# Fitting a nanobody to a flavodoxin

The target is a flavodoxin, a small electron-carrying protein, from a Lachnospiraceae bacterium. The site combines a glycine-rich loop around an exposed tryptophan, a strand with its adjoining loop, and an acidic helix. All structures and outcomes here come from computer prediction, and none was measured experimentally.

Target sequence: MSKVAIIYYSQTGNTKAMAEGIAEGVRANGGEATLYIPQEVKPYMVRDCSAIALGCPAMRFEQLDDDIFEPAYEAIKPEFPGKKIALFGSYGWGGGEWMRTWEDEIQKEGIQLAAESVICCETPNSEVMEECRQLGRKLS

Starting nanobody: DVQLQESGGGLVQAGGSLRLSCAASGSLSSMQETGWWRQAPGKEREFVARITNQGSILLADSVKGRFTISIDSAENTLALQMNRLKPEDTAVYYCFAFRRRSYWGQGTQVTVSS

Here is the predicted structure of the unmutated complex.
């Protein structure tokens, strides 16, 4: 049984909704999904997971949250080798540039993404929620 | 694949108005966001305004109260009404749309003389 950790930061609830959609997809495919907020996740909690989905919305300057999300992300990153890694999040403007920057940085660190990142502008509609479920299936 | 074509640019006196239009070969209502960016000589392209597929509008602070963005679903066009124009609004204005990938128009020149 695949164990999938879904770690997300969310200010307005949009990224949280996406995380819940990913969890639905994992569970529908027979996997076990556990959702974590950054303040509560520790490396040992995800060590036995086969996949980690990471969600952070675009912040004011179209970058990751450096106060809450980034410290947890850096602490978890040593657990990434050997796991399927995927990214997701909601943005306000800019056509997803924060995600492309994040993808470039993570790939330069030697981490291969297991699936295309799922993004949306503000609130995820039914199409985006289905993309989140499909991402969950790919991770499980 | 979506093709975007801007029109309505030109030369205008400070304090004047222009209306930009963007025609699209594909449905703008299917895009997650559609909007306008601009690039002044020697500067990076900067955000101006966008509207989401749910009608939510965001304007850059520098244009709030002066610019209005709208979409005409029946004509499948995006518009930017620019009022009280200033010389610092001088730029090439680009129509932009996003769904899975970015689509950009070729740009239309707006020049505001003092």
């Amino acid at each position: 049984m695949s164990k999938v950790a879904i770690i997300y930061y969310s200010q307005t609830g949009n990224t949280k909704a996406m995380a819940e959609g990913i969890a639905e997809g994992v569970r529908a495919n027979g996997g076990e999904a556990t959702l974590y907020i950054p303040q509560e996740v520790k490396p040992y909690m995800v060590r036995d997971c086969s996949a980690i989905a990471l969600g952070c919305p675009a912040m004011r300057f179209e970058q990751l949250d450096d106060d809450i999300f980034e410290p947890a992300y850096e602490a978890i990153k040593p657990e990434f080798p050997g796991k399927k890694i995927a990214l997701f999040g909601s943005y306000g403007w800019g056509g997803g540039e924060w995600m492309r920057t994040w993808e470039d940085e993570i790939q330069k660190e030697g981490i291969q993404l297991a699936a295309e990142s799922v993004i949306c502008c503000e609130t995820p509609n039914s199409e985006v929620m289905e993309e989140c479920r499909q991402l969950g299936r790919k991770l499980s | 694949d979506v093709q975007l074509q801007e029109s309505g640019g030109g030369l205008v006196q400070a304090g004047g108005s222009l209306r930009l239009s963007c025609a699209a070969s594909g449905s703008l209502s299917s895009m997650q966001e559609t909007g306008w960016w601009r690039q002044a000589p020697g500067k990076e392209r900067e955000f101006v305004a966008r509207i989401t597929n749910q009608g939510s509008i965001l304007l850059a602070d520098s244009v709030k109260g002066r610019f209005t963005i709208s979409i005409d679903s029946a004509e499948n066009t995006l518009a930017l009404q620019m009022n009280r124009l200033k010389p610092e609004d001088t730029a090439v204005y680009y129509c932009f749309a996003f769904r899975r990938r970015s689509y950009w128009g070729q740009g239309t020149q707006v020049t505001v003389s003092s």

Residues are numbered sequentially along each chain, without antibody numbering conventions. At the outset, the binder's Glu33 and framework residues meet the target's Tyr91–Gly95 segment, its Gln32 and Arg50 engage the Ile119–Glu122 stretch, and its Arg99 and Arg100 pair with the helix glutamates Glu127 and Glu131. Each round makes replacements in the binder and compares the result with the parent sequence, the best design up to that point.

## CDR2 and the target strand

Round 1 makes Thr52Asn and Gln54Asn in CDR2. Thr52 only grazes the target's Cys121 and Glu122, as Gln54 does Thr123 and Asn125. The calculation favors the pair, and both are carried forward. Asn52 lies against Cys121 and hydrogen-bonds to its backbone, while Asn54 bonds to the backbone of Thr123. The binder's Gln32 loses its contacts with Cys120 and Cys121, but short amides appear well suited to this exposed main chain.

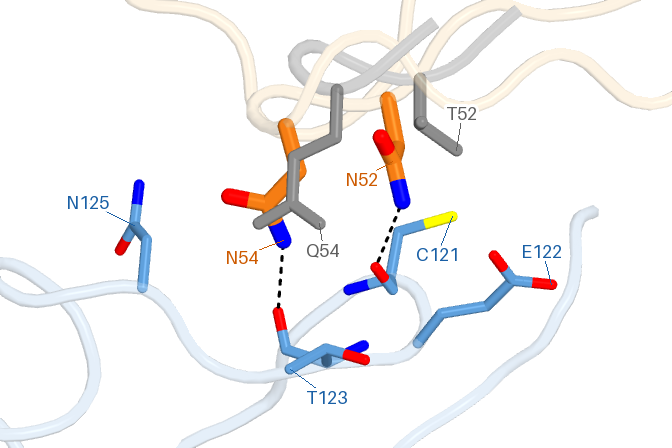
Thr52Asn and Gln54Asn beside target Cys121, Glu122, Thr123 and Asn125, with old side chains gray, new ones orange and target residues blue. Throughout, dashed lines are the polar contacts of just the one model drawn; some don't hold up in repeat predictions, and the text doesn't count them.

## CDR1 and CDR3 at the glycine-rich loop

Round 2 combines Met31Leu in CDR1 with Phe98His in CDR3. Met31 has no lasting contact, whereas Phe98 rests on the target's Gly95 and Ile119. This variant is disfavored. Leu31 also stays clear of the target, and His98 keeps the packing while adding a hydrogen bond to the Gly95 backbone, so the contacts do not explain the decline.

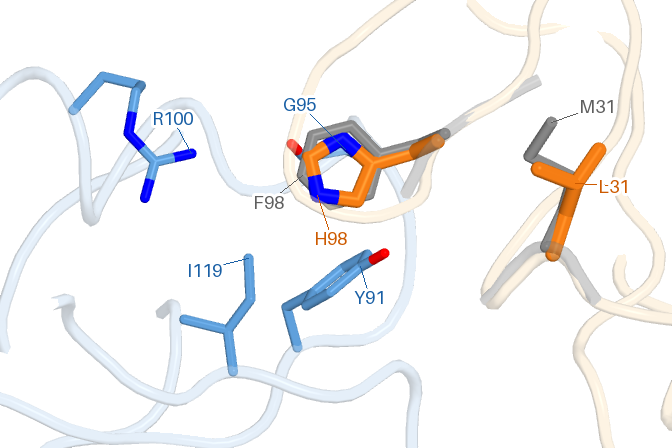
Phe98His and Met31Leu, with target Tyr91, Gly95, Arg100 and Ile119.

Glu33Asp and Arg99Met follow in round 3. Glu33, in CDR1, hydrogen-bonds to the target's Tyr91 and the backbone of Gly94 and Gly95, and lies against Trp93. Arg99, in CDR3, forms a salt bridge with Glu127. The calculation strongly disfavors the change and yields no reliable complex. Aspartate may be too short to reach the loop, and methionine cannot form the salt bridge; either could be responsible.

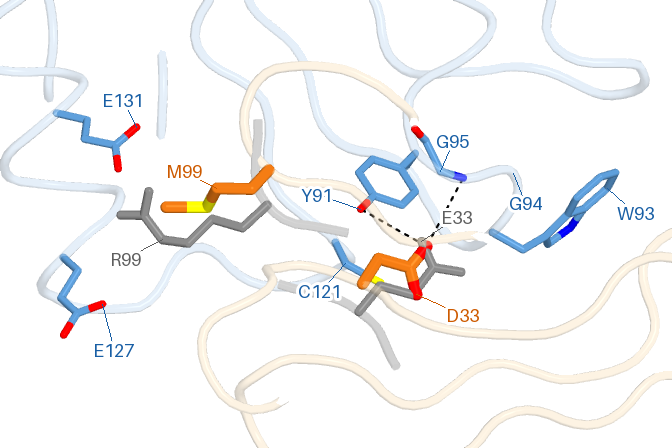
Glu33Asp and Arg99Met, with target Tyr91, Trp93, Gly94, Gly95 and Glu127.

Round 4 tries Glu33Arg, Ser56His and Phe98Trp, altering the same two loop contacts at 33 and 98 along with a CDR2 serine that hydrogen-bonds to the target's Glu122. The combination is heavily disfavored, and its placement is uncertain. All three side chains grow, which may crowd the interface, and arginine cannot accept hydrogen bonds as glutamate does.

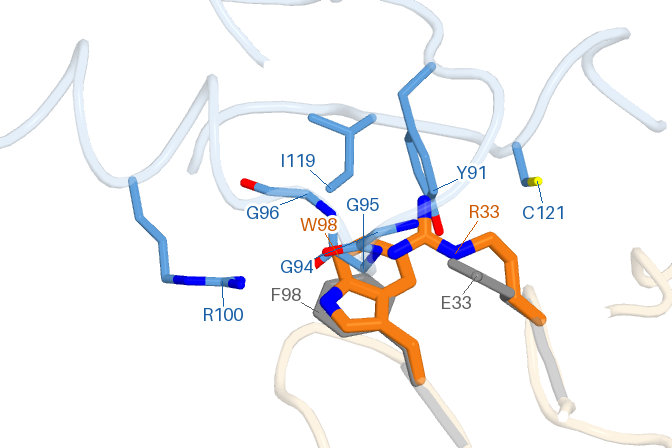
Glu33Arg and Phe98Trp laid onto the parent's pose, near target Tyr91, Gly94, Gly95 and Ile119.

Round 5 makes Glu33Gly, Phe98Tyr and Arg99Asp, at positions facing the target's Tyr91–Gly95 segment, Ile119 and Glu127. It too is strongly disfavored, with no dependable binding mode. Glycine removes the hydrogen-bonding side chain, and aspartate would put negative charge beside an acidic helix. Tyrosine's own effect cannot be separated out.

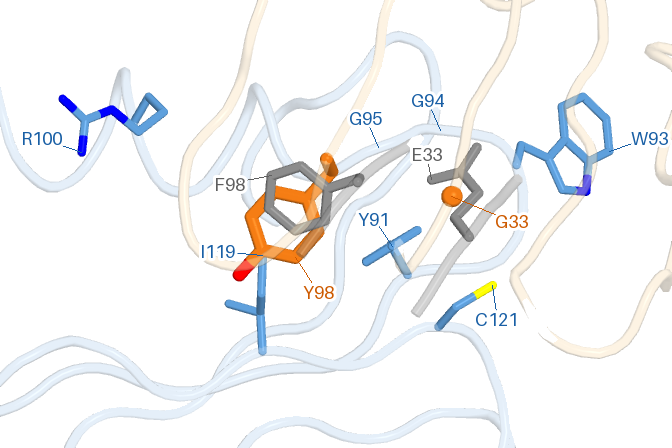
Phe98Tyr and Glu33Gly, with target Tyr91, Trp93, Gly95 and Ile119.

## CDR2 and CDR3 across the site

Round 6 introduces Asn53His in CDR2 with Arg99His and Ser102Asn in CDR3. Asn53 brushes the target's Asn125, Arg99 pairs with Glu127, and Ser102 skims Gly95 and the target's Arg100. The calculation favors this set, which becomes the parent sequence. His53 packs against Asn125 and bonds to the Thr123 backbone, His99 hydrogen-bonds to Glu127, and Asn102 remains marginal. The binder's Gln32 also regains its bond to Cys121. The new contacts at 53 plausibly help, though no replacement is isolated, and a salt bridge at 99 appears dispensable.

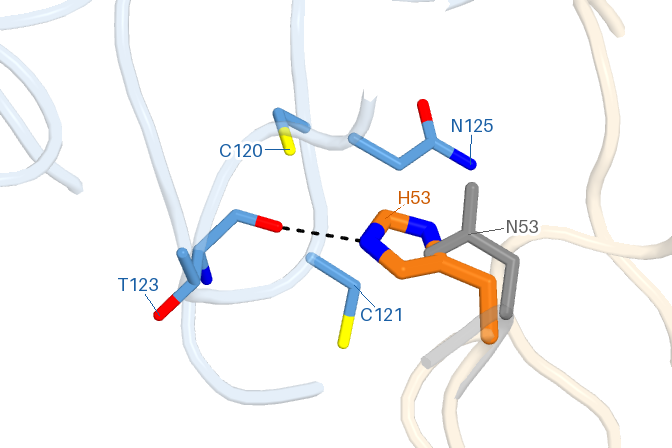
Asn53His, with target Cys120, Cys121, Thr123 and Asn125.

In round 7 the replacements are Arg50Thr, Phe98Thr and Asn102Gln. Arg50, in CDR2, bonds to the target's Gly92 backbone, lies against Cys121 and forms a salt bridge with Glu122. Phe98 covers Gly95 and Ile119, and Asn102 makes only glancing contact. The variant is strongly disfavored and cannot be placed with confidence. Threonine lacks the reach and charge to link both target segments, making position 50 a reasonable suspect.

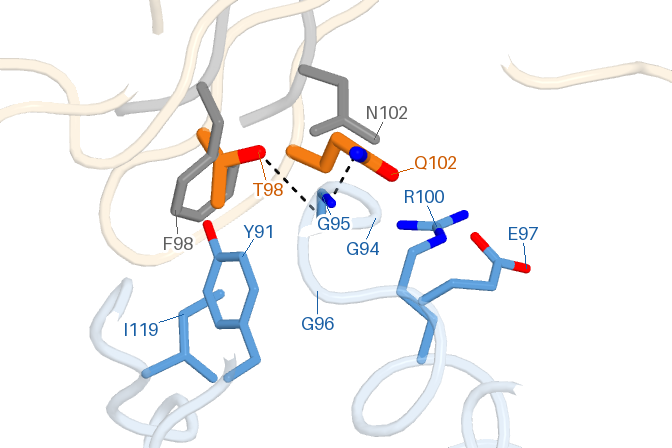
Phe98Thr and Asn102Gln, with target Gly95, Glu97, Arg100 and Ile119.

Round 8 returns to that bridging arginine and the neighboring loop contact with Arg50Gly and Phe98Ile. Again the calculation strongly disfavors the result and finds no convincing arrangement. Losing Arg50 may be the common cause, but both rounds also change position 98.

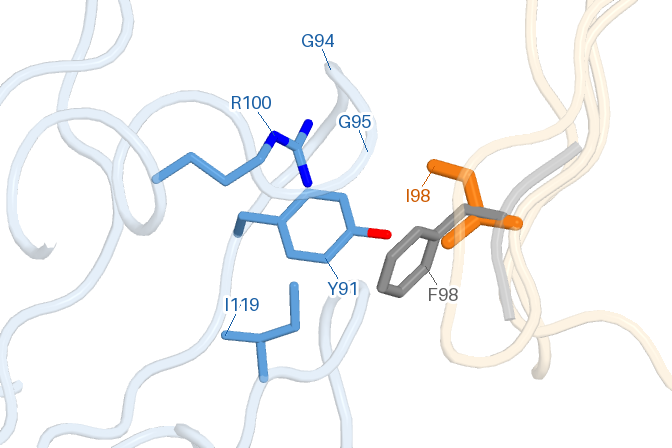
Phe98Ile laid onto the parent's pose, near target Tyr91, Gly95 and Ile119.

Round 9 makes Asn54Ala alone, removing the side chain that bonds to the target's Thr123 backbone. The calculation is indifferent, and the parent sequence stays. Ala54 has no persistent contact; elsewhere, the binder's Glu33 gains packing on Tyr91 and Gln32 loses its bond to Ile119. The bond from position 54 seems to add little in this setting.

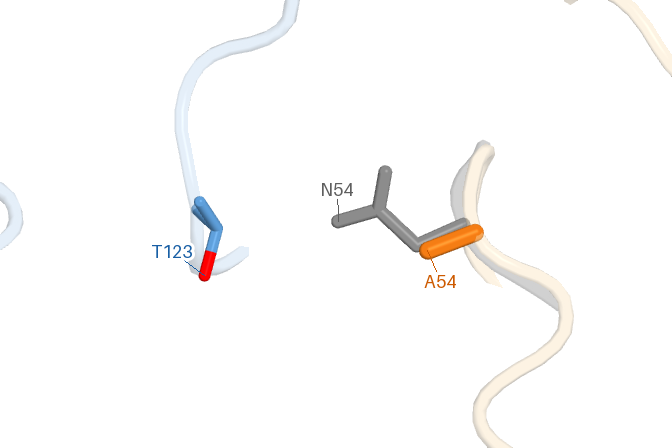
Asn54Ala beside target Thr123.

Round 10 tests Phe98Ser, exchanging the ring on the target's Gly95 and Ile119 for a small hydroxyl side chain. It is favored and carried forward. Ser98 merely brushes Tyr91 and Gly95, but the binder's Asn102 now packs on Gly95 and bonds to its backbone. His53 gains a bond to the Cys121 backbone, while Ser56 loses its bond to Glu122. Removing the ring may let neighboring residues settle closer, a benefit that could have been masked when smaller residues came with other replacements.

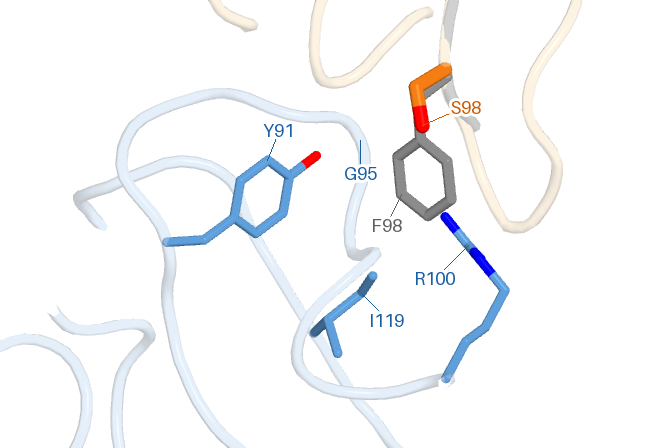
Phe98Ser, with target Tyr91, Gly95, Arg100 and Ile119.

## Around the target's Trp93 and Gly95

Round 11 pairs Glu33Phe with Leu58Val. Glu33 bonds to the target's Tyr91, Gly94 and Gly95 and lies against Trp93 and Cys121; Leu58, in CDR2, also rests on Trp93. The pair is heavily disfavored, leaving no trustworthy model of the complex. Phenylalanine cannot supply those hydrogen bonds, and valine may fall short of the tryptophan.

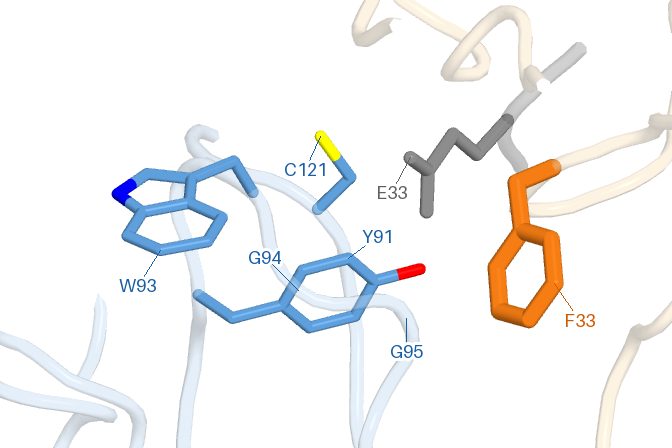
Glu33Phe, with target Tyr91, Trp93, Gly94, Gly95 and Cys121.

Asn102Trp is the sole replacement in round 12. Asn102 packs on the target's Gly95 and hydrogen-bonds to that backbone and to the target's Arg100. The calculation strongly disfavors tryptophan. Its ring lies across Gly94, Gly95 and Glu97, but the hydrogen bonds vanish, and the binder's Glu33 shifts its packing from Trp93 to Tyr91. Broader packing apparently cannot substitute for a compact polar fit.

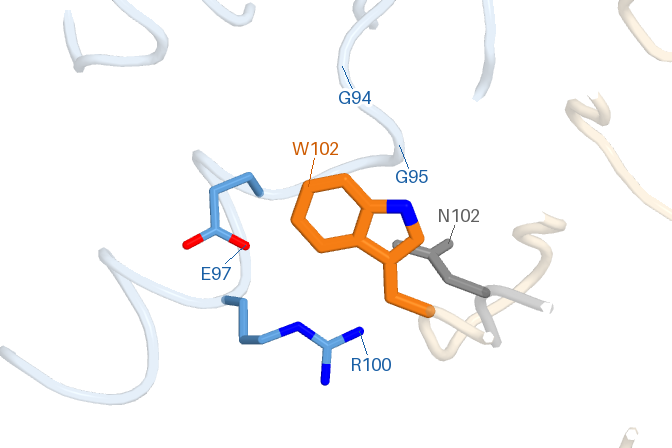
Asn102Trp, with target Gly94, Gly95, Glu97 and Arg100.

Round 13 changes only the glutamate bonded to the target's Tyr91, Gly94 and Gly95, through Glu33Ile. This is disfavored by a wide margin. Ile33 packs on Tyr91 and Trp93 without hydrogen bonding. The binder's Gln32 gains a backbone bond, but Trp37, Arg50 and Asn102 all lose contacts. The carboxylate thus appears to organize the interface, consistent with every earlier variant that replaced it.

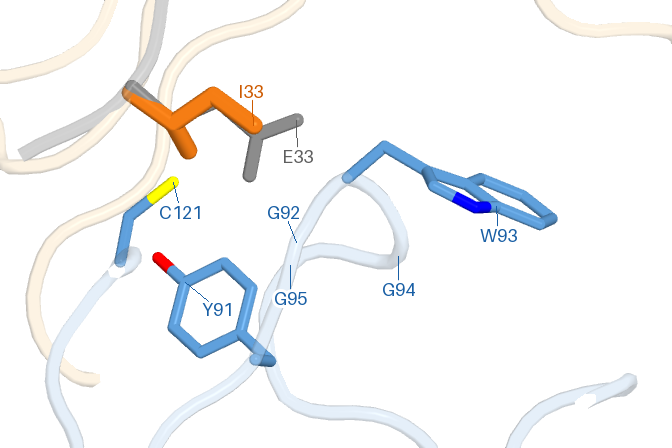
Glu33Ile, with target Tyr91, Trp93, Gly94, Gly95 and Cys121.

## Contacts with the target's Glu122 and Gly95

Round 14 makes Arg50Ser, Asn52Leu and Phe96Gln. Arg50 links the target's Gly92, Cys121 and Glu122, Asn52 bonds to the latter two, and Phe96, in CDR3, rests on Gly95. The calculation strongly disfavors the trio and gives no credible orientation. Removing polar partners for Glu122 together with an aromatic surface probably costs too much, though the shares are unknown.

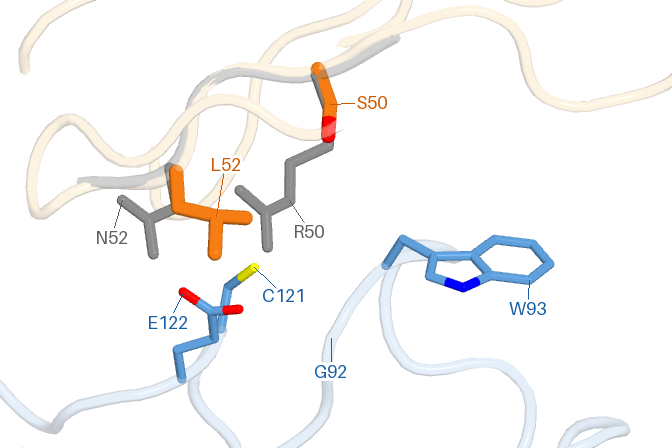
Asn52Leu and Arg50Ser laid onto the parent's pose, near target Gly92, Trp93, Cys121 and Glu122.

Round 15 applies Ser56Ala to a residue that now only grazes the target's Glu122. The variant is neither favored nor disfavored, and the parent sequence is retained. Alanine makes equally light contact, suggesting that the hydroxyl matters little, although the binder's Gln32 and Asn52 lose bonds to Cys121 and Glu122, respectively.

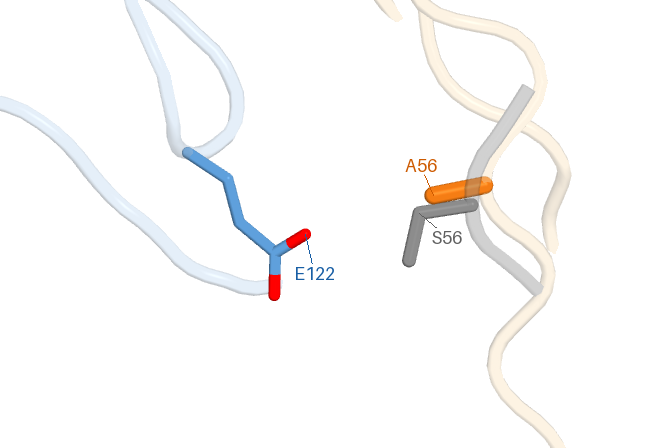
Ser56Ala beside target Glu122.

Round 16 combines Phe96Tyr and Ser98Gly. Phe96 lies against the target's Gly95, while Ser98 skims Tyr91 and Gly95. The result is strongly disfavored. Tyr96 makes only faint contact and Gly98 none that persists. The binder's Ser56 regains its bond to Glu122, but Glu33 loses its hold on Trp93 and Gly94, and Gln32 its bond to Ile119. The added hydroxyl or glycine's flexibility could unsettle CDR3.

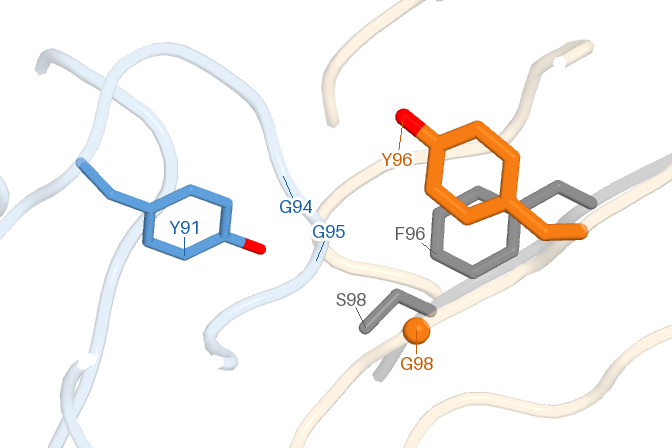
Phe96Tyr and Ser98Gly, with target Tyr91, Gly94 and Gly95.

## The assembled interface

The best design comes from round 10 and carries Thr52Asn, Asn53His, Gln54Asn, Phe98Ser, Arg99His and Ser102Asn. The calculation strongly favors it over the starting nanobody and predicts its interface with confidence.

Final nanobody: DVQLQESGGGLVQAGGSLRLSCAASGSLSSMQETGWWRQAPGKEREFVARINHNGSILLADSVKGRFTISIDSAENTLALQMNRLKPEDTAVYYCFASHRRNYWGQGTQVTVSS

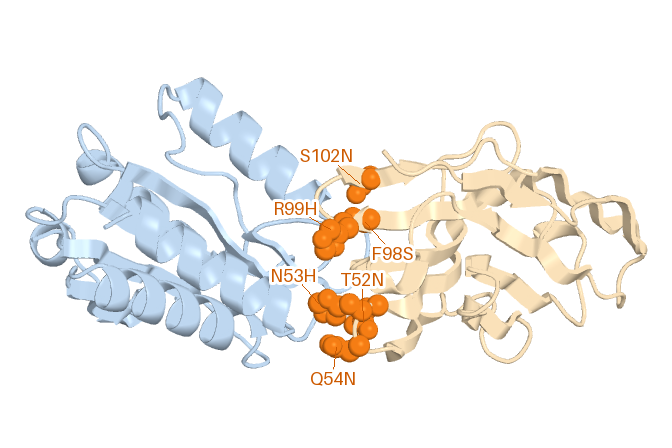
The whole final complex, with the target pale blue, the binder pale orange and side chains that differ from the start as orange spheres.

## What the target wants from a binder

The predictions favor polar side chains that reach the target's exposed backbone. At the glycine-rich loop, this means glutamate at binder position 33 and asparagine at 102, with a small serine at 98. Along the target's Ile119–Asn125 stretch, the models use the binder's Gln32, Asn52 and His53, with Arg50 linking that stretch to the loop. The case for Arg50 rests on combined replacements.

The binder's Trp37, Phe47 and Leu58 supply nonpolar packing around the target's Trp93, and Phe96 covers Gly95. The binder's His99 and Arg100 provide hydrogen-bonding and positively charged partners for the acidic helix. None of these is tested alone. Positions 54 and 56 each tolerate alanine.

The changes to avoid, on these predictions, are a hydrophobic residue at 33, a bulky ring at 102 and, more tentatively, a short side chain at 50 or tyrosine at 96 paired with glycine at 98.